The target was a STAS/SEC14 domain-containing protein from Sphingomonadaceae.

Target sequence: MIELKIDEPTGIIKAVGTGRWSIADVDAFFDKLEPIVANFRASGRPIRFLSDVTGADIQSPEVEARINAHSLQLHQPGDRSAVVVKNILHKAHARDAAVSPQAALFCSYSAAQTWLLAHDYKISA

Starting binder: MTLEELKEYLKKKIKKYAKLLKKFIKLFKKYGPKDSKDLKRAEKLYKQAKQILDKLEKVEKEDDLDKVQEELEEIEAQMEISKKVYEAYEKKAK

Every structure and effect reported here was predicted by computation, and none was measured.

## Step 1: positions 66 and 77

The binder's third helix took two mutations, D to I at position 66 and A to V at position 77. D66 had hydrogen-bonded to the backbone of target I88, and A77 had sat against target A111, T114 and W115. The modelled interface deteriorated sharply, leaving no reliable pose. The lost hydrogen bond or crowding at 77 could have been responsible.

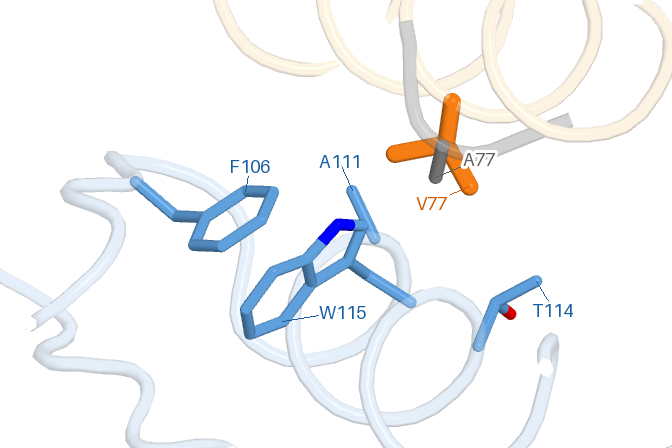
A77V beside target A111, T114 and W115, with the old side chain gray, the new one orange and target residues blue. Each close-up shows one of several predicted models, with close polar atoms joined by dashes; the description keeps to bonds found in a majority of the models.

## Step 2: position 84

K to V at position 84 replaced a lysine that hydrogen-bonded to the backbone of target H119 and Y121. This was a better predicted binder and became the running best. V84 packed against H119, while binder E80 gained a hydrogen bond to it and a contact with target A118. A compact nonpolar group probably suited this spot better than a flexible, charged one.

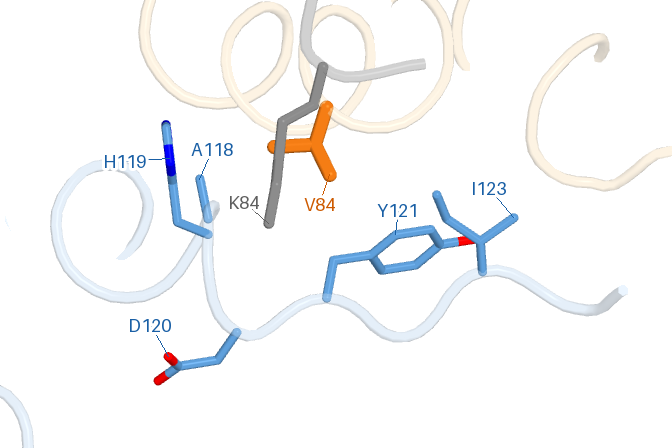
K84V with target H119 and Y121.

## Step 3: positions 73 and 81

Next came E to D at position 73 and I to F at position 81. E73 had formed a salt bridge with target K91 and backbone hydrogen bonds to C107 and S108, while I81 lay on target A118 and Y121. The pair was predicted to destabilize the complex severely. D73 kept those polar bonds and F81 added target T114, but binder R41 and V84 lost their contacts, perhaps displaced by the ring.

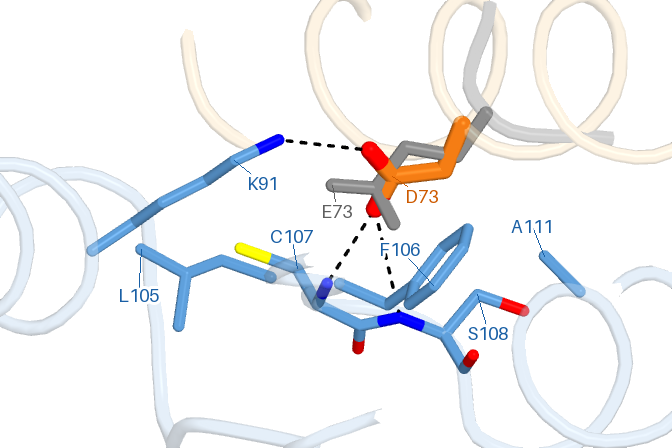
E73D with target K91, F106, C107 and S108.

## Step 4: positions 70, 77 and 80

This step combined E to L at position 70, A to I at position 77 and E to P at position 80. On the target, E70 had touched C107 and S108, A77 the patch around T114, and E80 had engaged R80, W115, A118 and H119. The design was predicted to bind far worse and had no dependable placement. Proline would remove a salt bridge and strain the helix, though crowding at 77 was also plausible.

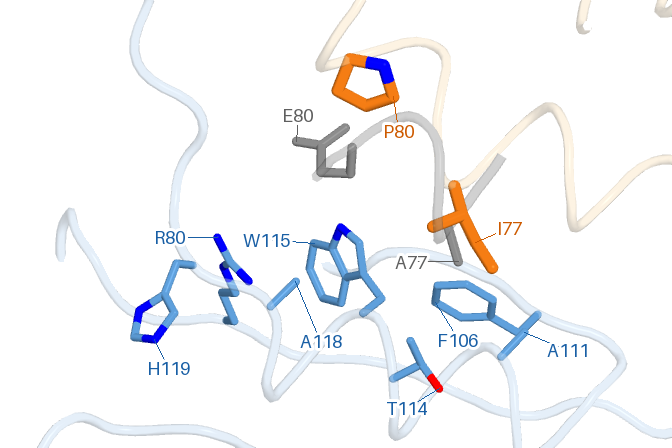
A77I and E80P with target R80, T114, W115 and H119.

## Step 5: positions 38, 81 and 84

The mutations were D to E at position 38, I to A at position 81 and V to Y at position 84. D38 and I81 had both contacted target Y121, and V84 had touched target H119. Together they were predicted to be very damaging, and the binder's placement became uncertain. Alanine may have left a gap, or tyrosine may have been too large.

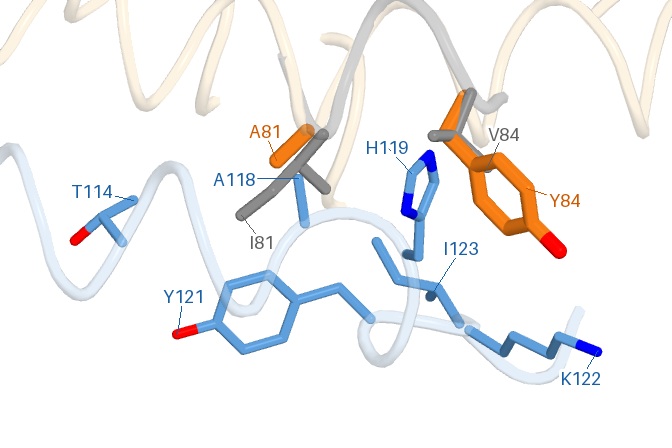
I81A and V84Y with target A118, H119 and Y121.

## Step 6: positions 73 and 84

E to D at position 73, the partner of target K91, was paired with V to F at position 84, which rested on target H119. The modelled interface improved, and both mutations entered the running best. D73 held the salt bridge and backbone bonds with a shorter side chain, and F84 reached target I123 as well. This cast suspicion on F81 in step 3.

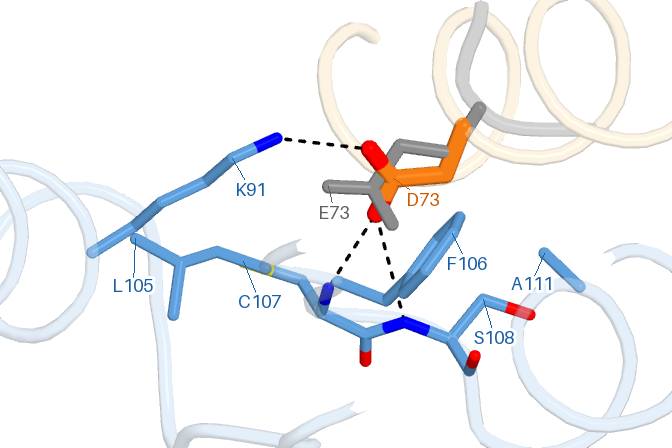
E73D with target K91, C107 and S108.

## Step 7: positions 69, 76 and 78

Here the binder took Q to L at position 69, E to Y at position 76 and Q to H at position 78. Q69 had packed against target I88, K91 and C107, whereas the other two only grazed the target. The result was a much poorer predicted binder. L69 lost K91, but Y76 settled on target F106 and W115 and H78 on T114, so the contacts did not readily explain the drop.

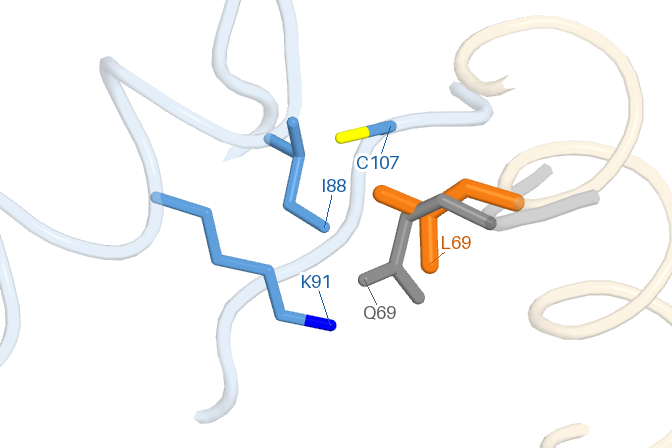
Q69L with target I88, K91 and C107.

## Step 8: position 81

I to T at position 81 altered the residue lying on target A118 and Y121. This alone was predicted to destabilize the complex greatly, and no trustworthy pose emerged. Given the phenylalanine and alanine results, the site seemed to need a nonpolar side chain of about isoleucine's size.

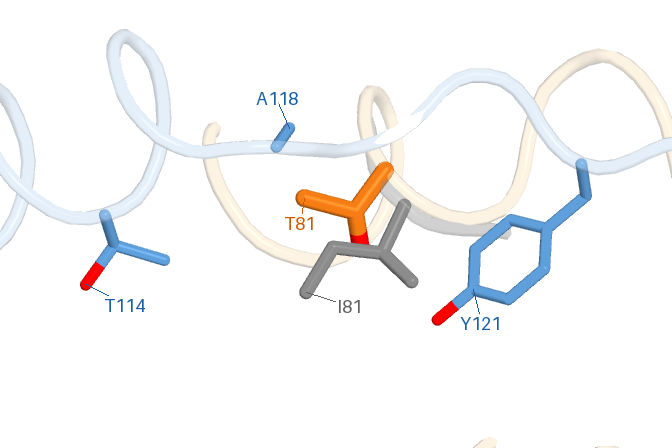
I81T with target T114, A118 and Y121.

## Step 9: position 41

In the binder's second helix, R to E at position 41 replaced an arginine that leaned on target Y121. The modelled interface deteriorated badly, with no convincing pose. Arginine's flat, positive head can stack on an aromatic ring, an interaction glutamate probably could not replace.

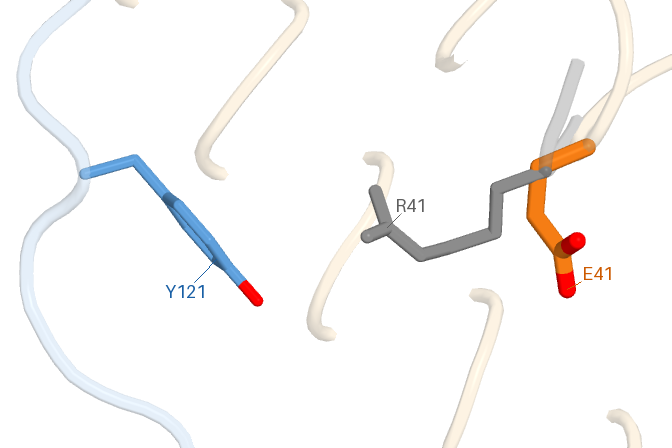
R41E with target Y121.

## Step 10: positions 9 and 69

Y to F at position 9 came with Q to K at position 69. Y9 had touched target R95, and Q69 target I88, K91 and C107. The design was predicted to bind much worse. F9 made no lasting contact, and K69 retained only C107. Both the missing hydroxyl and a positive charge near K91 were plausible causes.

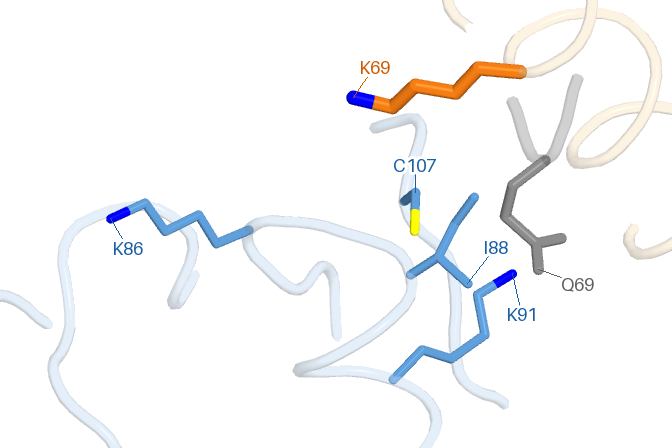
Q69K with target I88, K91 and C107.

## Step 11: position 10

L to R at position 10 changed a first-helix residue that packed against target I88. It was predicted to be highly damaging, and the binder could not be placed with confidence. A long, positive side chain likely fitted poorly beside the hydrophobic I88, with target K91 also nearby.

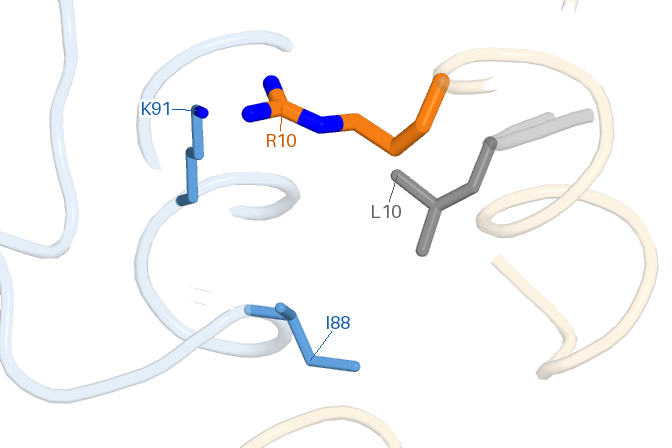
L10R with target I88 and K91.

## Step 12: position 84

F to V at position 84 removed the ring touching target H119 and I123. The mutation was predicted to be tolerated, with little change, and the running best kept F84. V84 touched only H119, so the I123 contact looked dispensable, and D73 may have supplied much of the gain in step 6.

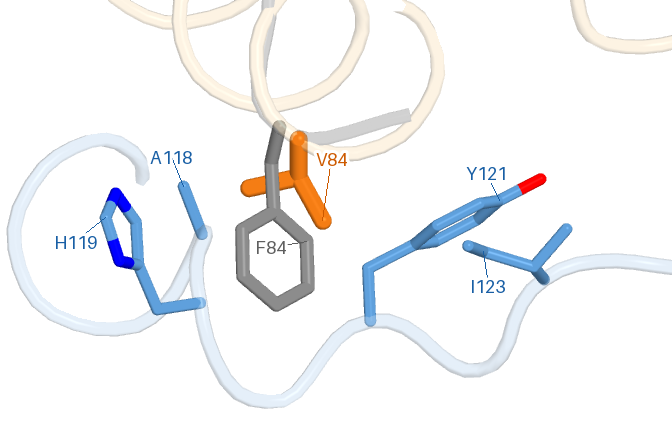
F84V with target H119 and I123.

## Step 13: positions 1, 62 and 77

This step brought M to H at position 1, E to M at position 62 and A to G at position 77. On the target, M1 had brushed A92 and R95, E62 had touched L89, and A77 had packed against A111, T114 and W115. The combination was predicted to be advantageous and became the running best. H1 packed on A92 and hydrogen-bonded to target D96, M62 offered L89 a nonpolar partner, and G77 made only faint contact. Any of these could have helped, including glycine by easing a tight fit.

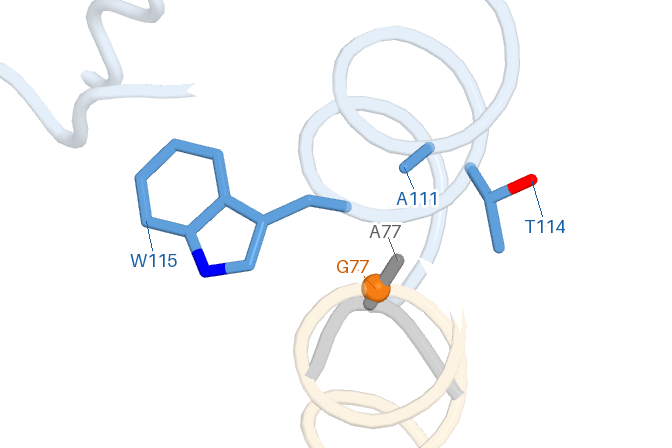
A77G with target A111, T114 and W115.

## Step 14: position 10

L to V at position 10 shortened the side chain against target I88. The modelled interface held about level, and L10 was retained. V10 scarcely reached I88, suggesting that arginine's charge or bulk, more than lost packing, had mattered in step 11.

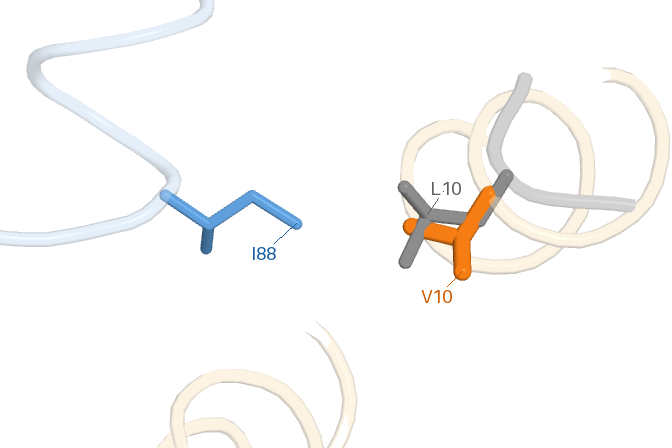
L10V with target I88.

## Step 15: positions 9, 38 and 64

The mutations were Y to D at position 9, D to E at position 38 and D to E at position 64. Y9 had rested on target R95, D38 had hydrogen-bonded to target Y121, and D64 had no regular partner. This was a far poorer predicted binder, lacking a credible pose. As in step 10, losing Y9 was a possible cause.

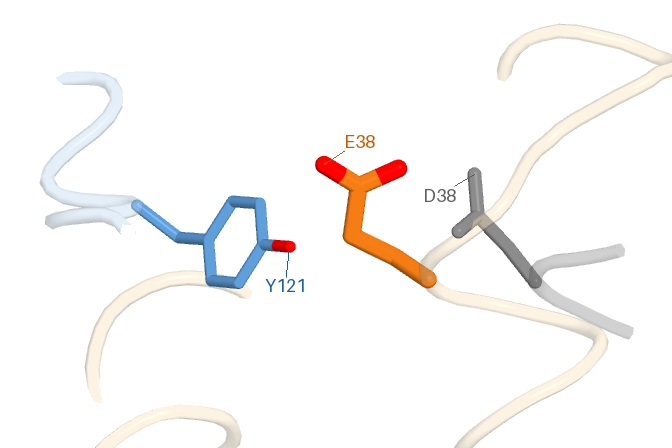
D38E with target Y121.

## Step 16: positions 10 and 84

L to V at position 10 and F to V at position 84 together trimmed the residues on target I88 and on target H119 and I123. The design was predicted to bind about as well, and the running best stood. V10 only skimmed I88 and V84 kept H119, so neither site seemed to need the extra bulk.

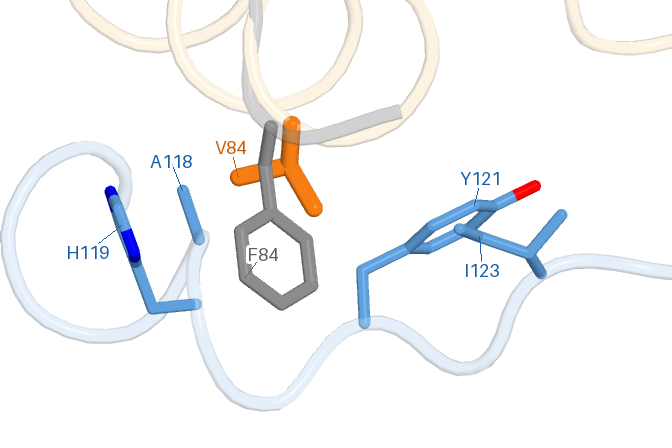
F84V with target H119 and I123.

## Step 17: positions 38, 69 and 84

D to E at position 38 joined Q to V at position 69 and F to V at position 84. The old residues had contacted target Y121, the surface around K91, and H119 with I123, respectively. The modelled interface was essentially unchanged, and none was carried forward. E38 kept Y121 and added hydrogen bonds to target S124, while V69 held I88 and C107. This made E38 a less likely culprit in steps 5 and 15, and the lost K91 contact a weak explanation for step 7.

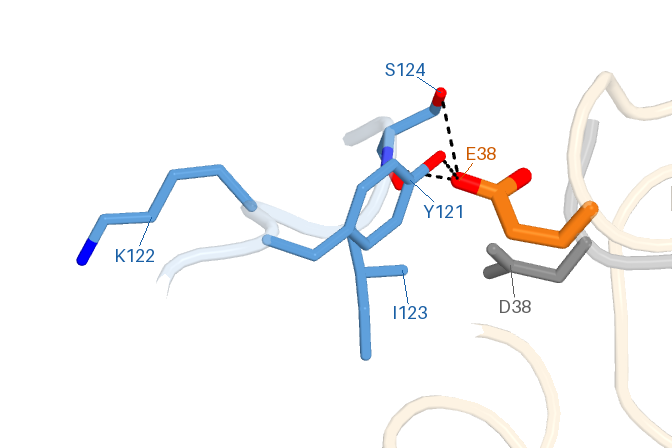
D38E with target Y121 and S124.

## Step 18: position 32

G to L at position 32 changed a binder loop residue with no persistent target contact. It was predicted to be tolerated, without real gain, and was not kept. L32 also stayed clear of the target, which probably explained the neutral result.

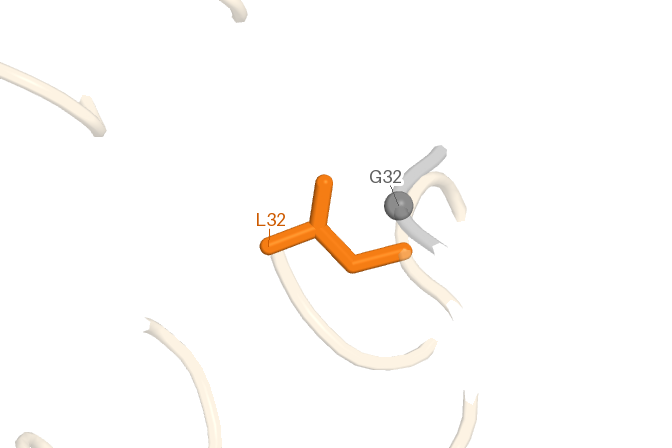
G32L, with no target residue close enough to be drawn.

## The final design

The best design overall came from step 13 and differed from the start by H1, M62, D73, G77 and F84. It was predicted to bind far better than the start, with a confidently modelled interface.

Final binder: HTLEELKEYLKKKIKKYAKLLKKFIKLFKKYGPKDSKDLKRAEKLYKQAKQILDKLEKVEKMDDLDKVQEELDEIEGQMEISKFVYEAYEKKAK

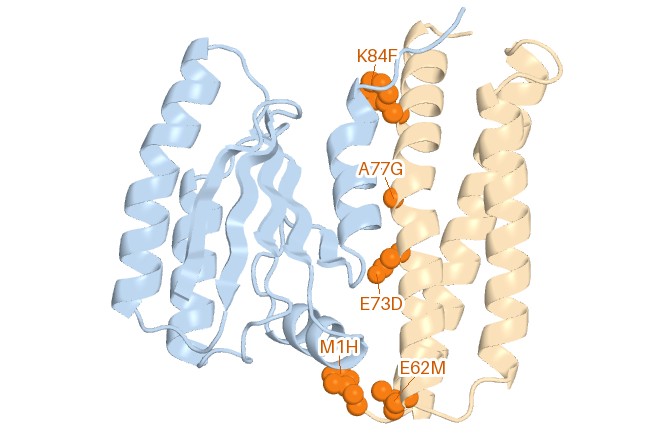
The whole final complex, with the target pale blue, the binder pale orange and side chains that differ from the start as orange spheres.

## What the predictions favor

The predictions favored a binder whose third helix ran from target I88 to I123. The clearest preferences lay around target Y121: isoleucine at binder position 81, arginine at 41, and valine or phenylalanine at 84. Either acid could serve at 38.

In the middle, the favored designs had an acid at 73 to meet target K91 and the C107 backbone, E80 to engage target R80 and H119, and alanine or glycine at 77. At the other end, target I88 suited leucine or valine at binder position 10, with D66 bonding to its backbone. Binder Y9 against target R95, H1 against D96 and M62 against L89 belonged to the best design, though none was tested alone.

The clearest things to avoid were threonine or phenylalanine at 81, glutamate at 41 and arginine at 10. Branched residues at 77, proline at 80, lysine at 69 and replacing Y9 were also suspect, but only on evidence from combined mutations.